# Mutating a minibinder against a DUF4178 protein

The target is a DUF4178 domain-containing protein from Micromonosporaceae, possibly just one domain of it.

Target sequence: MDMLIGCRLAAVTRLAWHWPGDPVDLTTGPVHLVVDDGRGLLFDGRSDWSLTIVPTDPGDEGWRSAYDYGYDGGRWVGRDASGEEPFASVIAGVLSGWNPEHDEVGQLVGGTLHVGDRAVRLGLWEGEVISYAAGRG

The 63-residue starting binder: MMSKEERRRLAALPKHVMRIYREIVEEIPGISEETAIDRVEERAEPVFDPEELRDFFRRLRGR

Predicted structure:
Amino acid sequence: MDMLIGCRLAAVTRLAWHWPGDPVDLTTGPVHLVVDDGRGLLFDGRSDWSLTIVPTDPGDEGWRSAYDYGYDGGRWVGRDASGEEPFASVIAGVLSGWNPEHDEVGQLVGGTLHVGDRAVRLGLWEGEVISYAAGRG
Amino acid sequence: MMSKEERRRLAALPKHVMRIYREIVEEIPGISEETAIDRVEERAEPVFDPEELRDFFRRLRGR
């Protein structure tokens, strides 16, 4: 996280598990942030419902392979979420901080990403990443 | 057609299995796929019976 402070948020990709015939769920799923030099961070849930944050190298799409599976007709669908709230309000802003949130046993379960004068809160709901504008929810 | 809750629960199963698998591979670099799958069976909540789990990984590899 520290190495990306001062960089501009360039893009957000989000994944959603999708069943045929259903609309894509825009509210839960892994979040991949990319700054203007191509470095990124992948936010996802672990099997114990804690939050994991994995750095990704410029130009390396290898992180996508973790989602290259389906089951019983369902599968992950990736999309550009740069124009979706809450990320649309912070795209092109400068990452200025990260304030992690831990549960009562010290597990990382979320945090607040500061981008310019705005913020996005990331959390977990049943092991899946949720996101919203800070101070609203 | 399944309910929204049933769909969410059904999707949680493969996600849980794949998260455990990735965590094992992260913990033990160079572990063989076969050994990692056996470790998933030991750790996983009873998400799939053993034959279904092995079939799931077989289909994943074959794409």

The target's site combines aromatic residues (W17, W19, Y69, Y71, W76), acidic ones (D22, D44, D72, E126, E128) and a polar stretch from G45 to S47. The binder meets it mainly through helix 1. All structures and binding effects here are computed rather than measured.

Each step mutates the parent, the best design so far, and is compared with it. Residues belong to the binder unless marked as the target's.

## Step 1

Are M18V and R19E likely to improve, impair or maintain binding?

Result: They likely impair it severely. In the parent, M18 rests on target Y69, while R19 forms salt bridges with target D44 and E128. The variant cannot be placed reliably, but putting a negative charge beside those acids is a plausible cause.

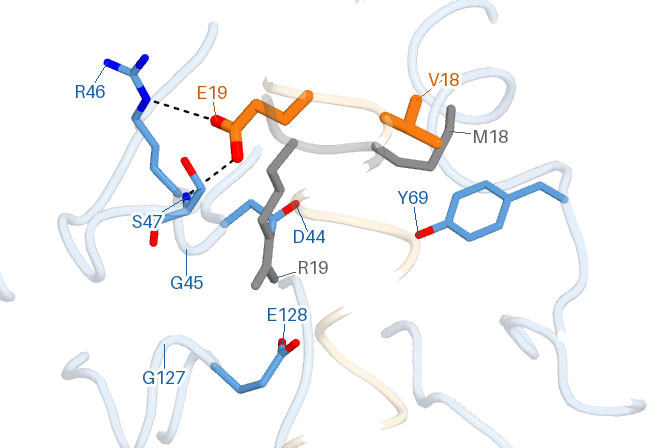
R19E and M18V near target D44, Y69 and E128, with old side chains gray, new ones orange and target residues blue. Throughout, dashed lines are the polar contacts of just the one model drawn; only those that persist from model to model count as bonds in the text.

## Step 2

Do A12M and P14V hurt binding?

Result: No, they are predicted to help, and both join the parent. V14 keeps proline's contacts with target W17 and Y71 and adds target Y69, whereas M12 only grazes target E126. Valine may fill this aromatic patch better or steady helix 1, though neither mutation is tested alone.

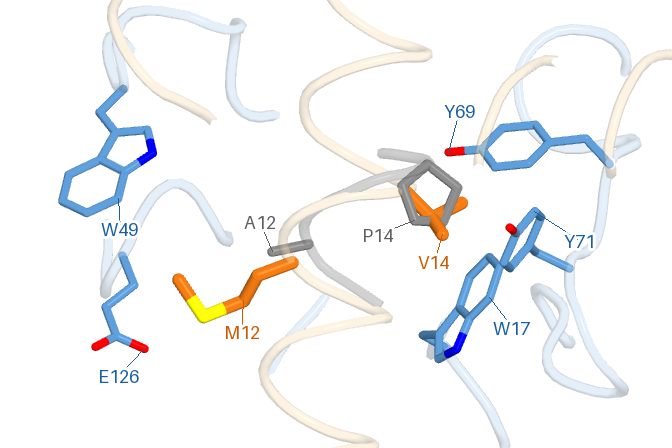
P14V and A12M with target W17, Y69, Y71 and E126.

## Step 3

Is M18V with E52M an upgrade?

Result: No, more of a predicted sidegrade, so the parent stays. Valine lies against target Y69 as methionine does, and position 52 in helix 3 makes no lasting contact either way. This points to R19E as the main problem in step 1.

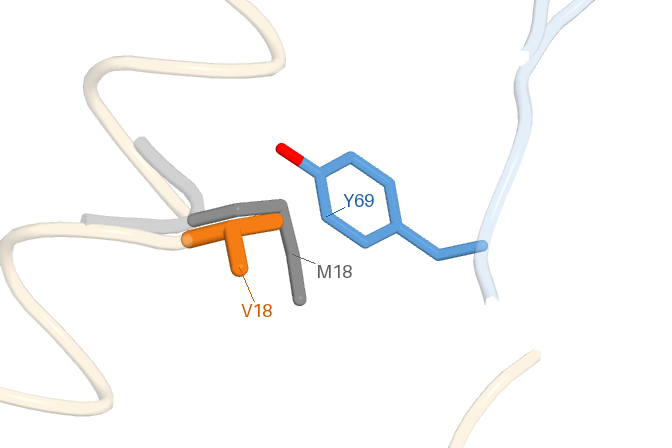
M18V beside target Y69.

## Step 4

Do M2L, V14I, M18E and R19E improve binding to the target?

Result: No, they make predicted binding worse. E19 pairs with target R46, giving up the bridges to target D44 and E128. Target W19 loses its contact with position 2 but gains one with I14, and E18 puts a charge against target Y69. The new acids are plausible culprits.

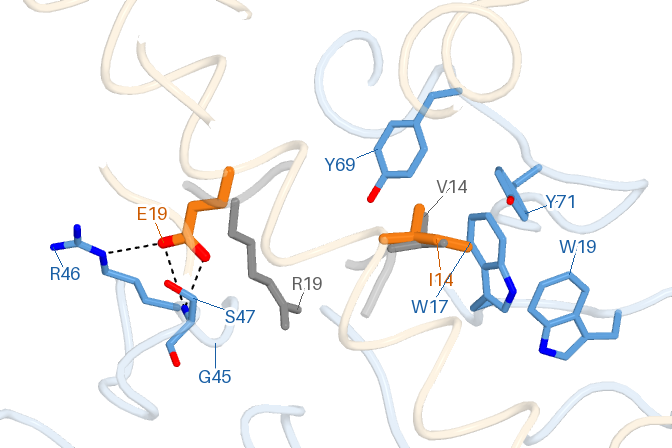
R19E and V14I with target W17, W19, R46 and S47.

## Step 5

Should M2L, L10Y, E23Y and R63N strengthen, weaken or preserve binding?

Result: They are expected to weaken it greatly, and no dependable complex emerges. The parent's L10 sits against target W19 and Y71, and its E23 bonds to target R46 and S47. Tyrosine may crowd the first spot and cannot keep the salt bridge at the second.

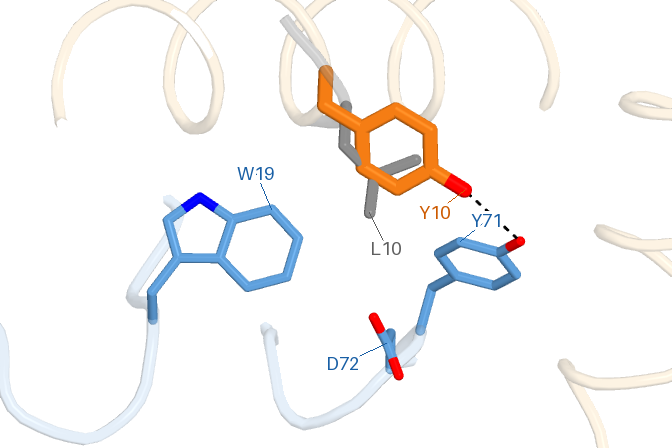
L10Y near target W19, Y71 and D72.

## Step 6

Do R7Q, E23D, F56I and R63K hurt binding?

Result: Yes, they hurt predicted binding. Q7 loses the salt bridge to target D22 and a backbone hydrogen bond to target W19. Because D23 still reaches target R46 and S47, and I56 still meets target Y71, position 7 may account for part of the decline.

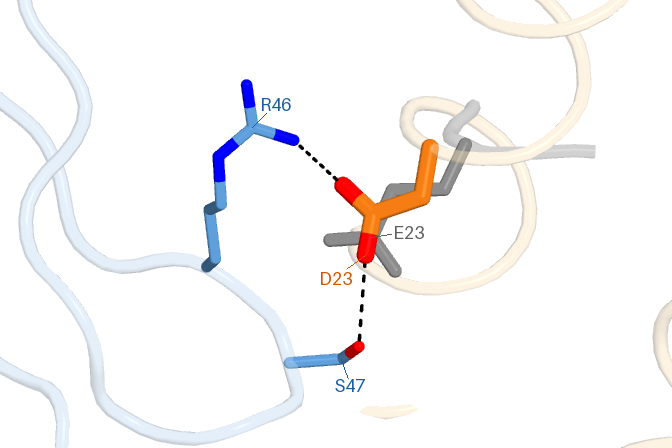
E23D beside target R46 and S47.

## Step 7

Are R7S, K15E, E23K and R59Y an upgrade?

Result: No, a steep predicted downgrade, with no trustworthy binding geometry. In the parent, these positions form salt bridges with target D22, E128, R46 and D72, respectively. Removing two charges and reversing two others probably spoils the electrostatic match.

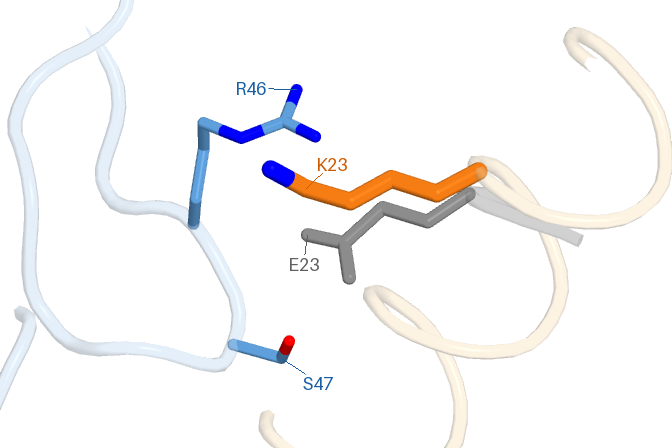
E23K near target R46 and S47, with the variant overlaid on the parent's pose.

## Step 8

Do A11Y, M12G, R19M and R59L improve binding?

Result: No, computed binding is far worse. M19 and L59 still lie against the target but, being uncharged, lose the bridges to its D44, E128 and D72. Bulky Y11 trades target W19 for target W76 and E128, and glycine may loosen helix 1.

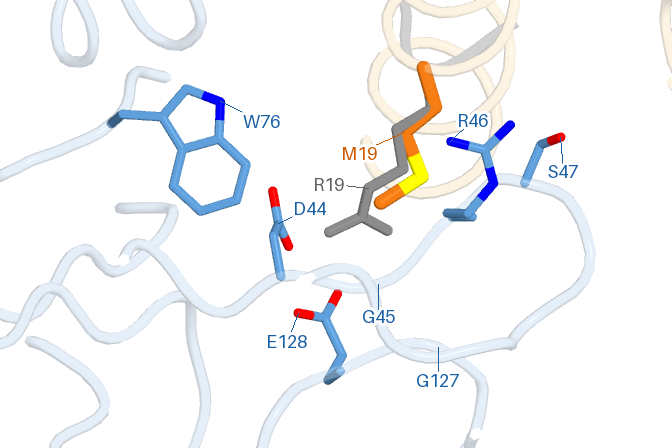
R19M among target D44, R46, S47 and E128.

## Step 9

What are M12R, K15L, H16N and F56I likely to do to binding?

Result: They likely impair it. L15 retains target W76 but loses target W17 and the salt bridge to target E128, while N16 lets go of target S47. Lysine may suit position 15 because its hydrocarbon stem can lie on rings while its tip reaches an acid.

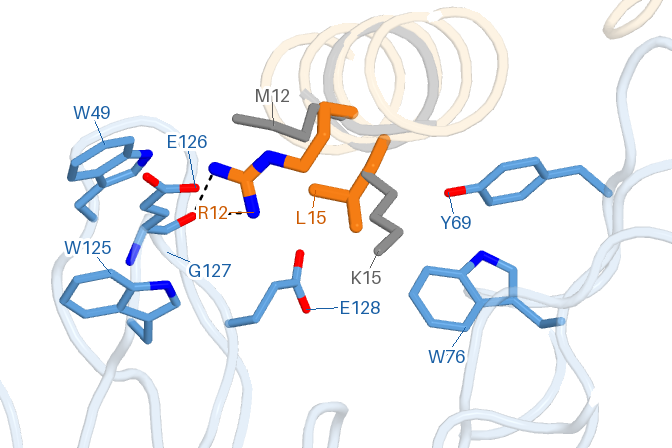
K15L and M12R with target W76, W125, E126 and E128.

## Step 10

Do R22N and R63E hurt binding?

Result: No, predicted binding is essentially unchanged, and the parent is kept. N22 still touches target A66 and adds a hydrogen bond to its backbone. The terminal R63 only brushes target D72, so reversing its charge apparently costs little.

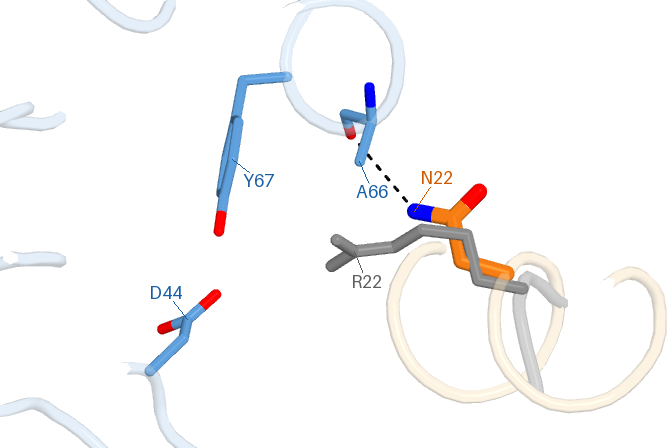
R22N near target D44, A66 and Y67.

## Step 11

Is the combination of A11E, R22M, E23Q and F56L an upgrade?

Result: No, a predicted downgrade. Neutral Q23 loses the salt bridge to target R46 and the hydrogen bonds to target S47. The other three keep their neighbours, although E11 now holds a charge against target W17 and W19, which may add to the cost.

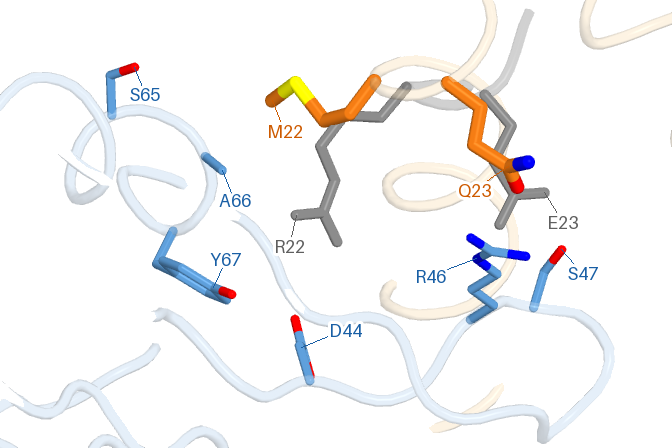
E23Q and R22M with target R46, S47 and A66.

## Step 12

Do M1G and R19E improve binding?

Result: No, modelled binding gets worse. Position 1 makes no persistent contact, so R19E is the probable cause. E19 again swaps target D44 and E128 for target R46, and E23 stops leaning on that arginine, suggesting that the two glutamates compete for one partner.

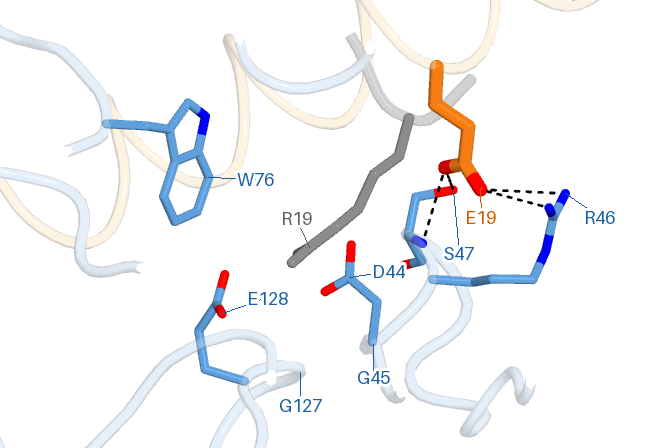
R19E among target D44, R46, S47 and E128.

## Step 13

Will R7K, H16F, A44L and I60 in place of L60 (L60I) improve, impair or maintain binding?

Result: They likely improve it, and all four pass into the parent. I60, in the final loop, settles against target Y69 and Y71, whereas leucine only skims target G70. K7 preserves arginine's contacts, F16 stays on target S47, and L44 in helix 2 has no stable target contact. The added packing may help, but its share is not isolated.

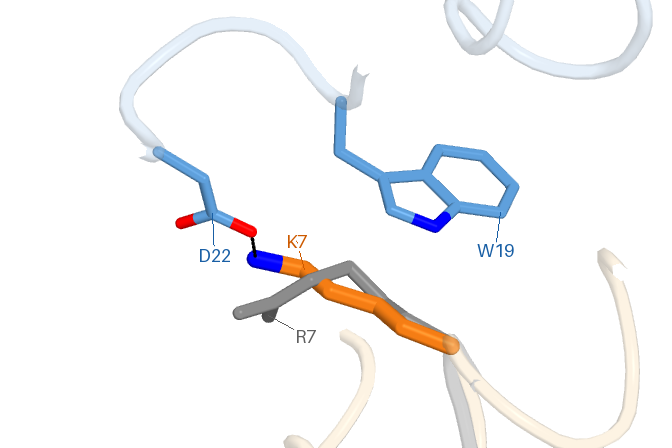
R7K beside target W19 and D22.

## Step 14

Do M2Y, A11H, M12K and E23Y hurt binding?

Result: Yes, predicted binding suffers badly. Y23 loses target R46 and S47. H11 leaves target W19, and both V14 and K15 come off target W17, perhaps displaced by the larger residue. New bonds from Y2 to target D72 and K12 to target E126 do not compensate.

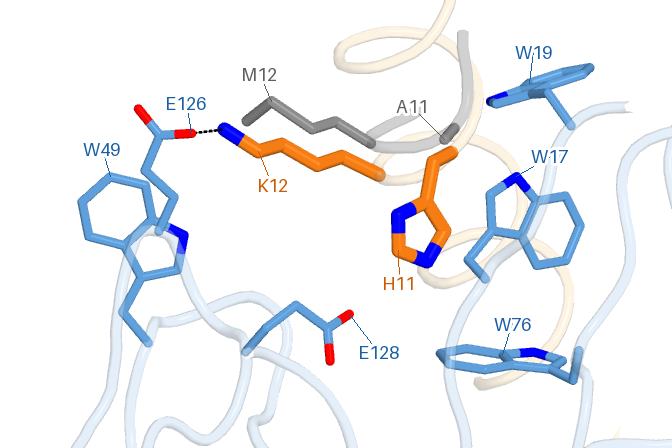
A11H and M12K with target W17, W19, W76 and E126.

## Step 15

Is R19M with R59Q an upgrade?

Result: No, a computed downgrade. M19 covers target G45 through S47 but loses both salt bridges and the hydrogen bond to target G45. Q59 exchanges its bridge to target D72 for a hydrogen bond to that residue's backbone. Shape alone seems a poor substitute for charge here.

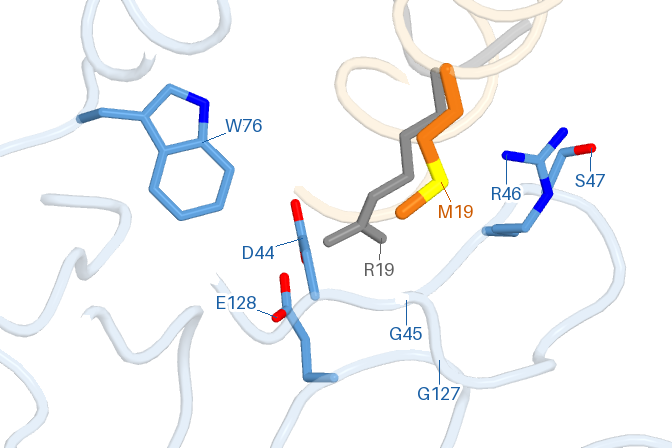
R19M with target D44, G45, S47 and E128.

## Step 16

Do F16N and I60L improve binding?

Result: No, they are predicted to make it worse. N16 scarcely reaches target S47, and L60 has only glancing contact with target G70 and Y71. This fits step 13, but positions 16 and 60 again change together, so either could be responsible.

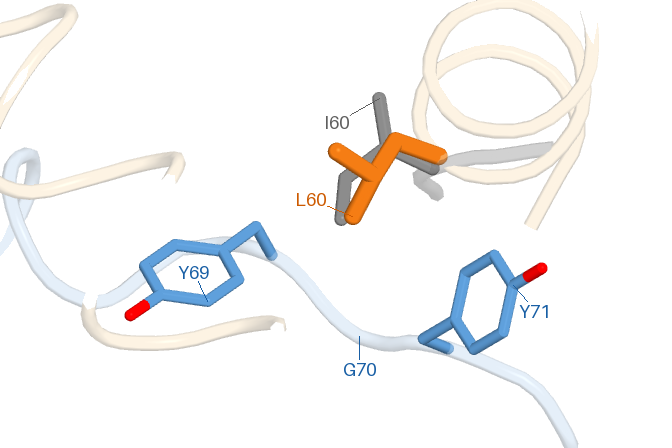
I60L beside target Y69, G70 and Y71.

## Step 17

How is binding expected to respond to K7F, E23L, F56V and I60H?

Result: It likely weakens sharply, and the binder's placement becomes uncertain. F7 cannot pair with target D22, nor can the L23 side chain hydrogen-bond to target S47. Smaller V56 and more polar H60 may also cover target Y71 less well.

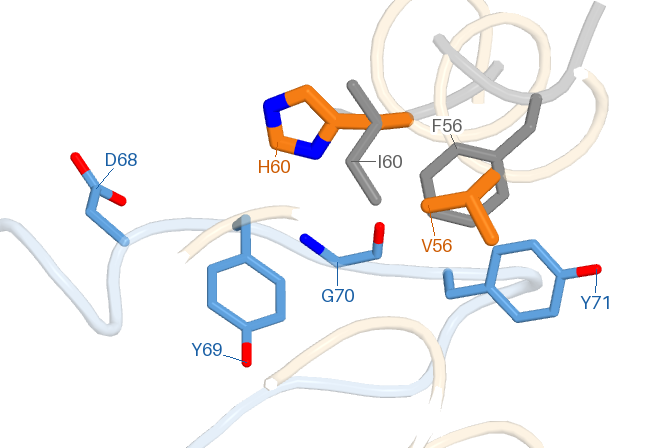
I60H and F56V near target Y69, G70 and Y71.

## Step 18

Do R8Y, L10W, A11V and E26P hurt binding?

Result: Yes, the predicted loss is large. Y8 replaces a salt bridge to target E126 with a hydrogen bond, and W10 loses target W19, while V11 keeps alanine's partners. Proline may distort helix 1. Elsewhere, K7 and R59 lose bonds to target W19 and D72, respectively.

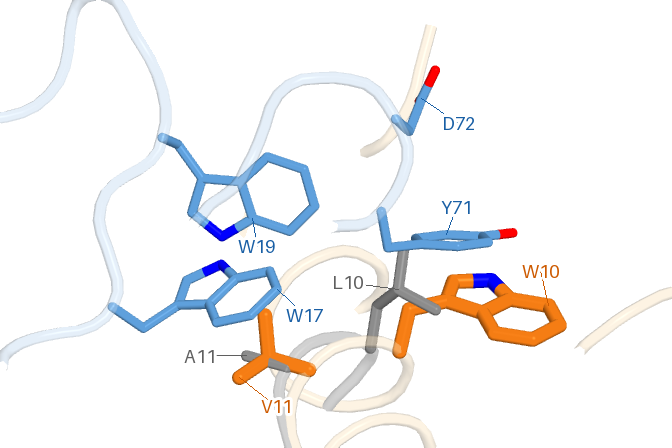
A11V and L10W with target W17, W19 and Y71.

## What does this target want from a binder?

The best design comes from step 13 and carries R7K, A12M, P14V, H16F, A44L and L60I. It is predicted to bind far better than the start, with a confidently modelled interface.

Final sequence: MMSKEEKRRLAMLVKFVMRIYREIVEEIPGISEETAIDRVEERLEPVFDPEELRDFFRRIRGR

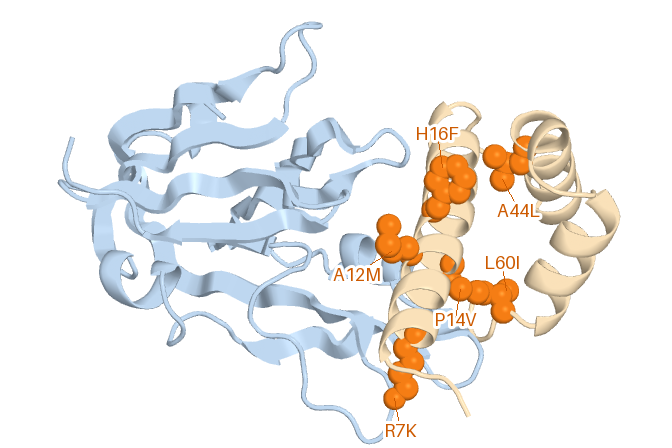
The final complex, with the target pale blue, the binder pale orange and side chains that differ from the start as orange spheres.

The predictions favor matched charges: arginine at 19 for target D44 and E128, lysine at 15 for target E128, either at 7 for target D22, and arginine at 59 for target D72. At 23 they favor glutamate, facing target R46 and S47.

They also favor nonpolar side chains on the target's rings: small A11 with L10 and V14 around target W17 and W19, and F56 and I60 on target Y71. Phenylalanine at 16 accompanies that packing, while positions 18, 22, 52 and 63 tolerate some change.

Since mutations always come in groups, these preferences are inferences. On that basis, the predictions argue against neutralizing or reversing the paired charges, placing bulky rings at 10, 11 or 23, and adding glycine or proline to helix 1.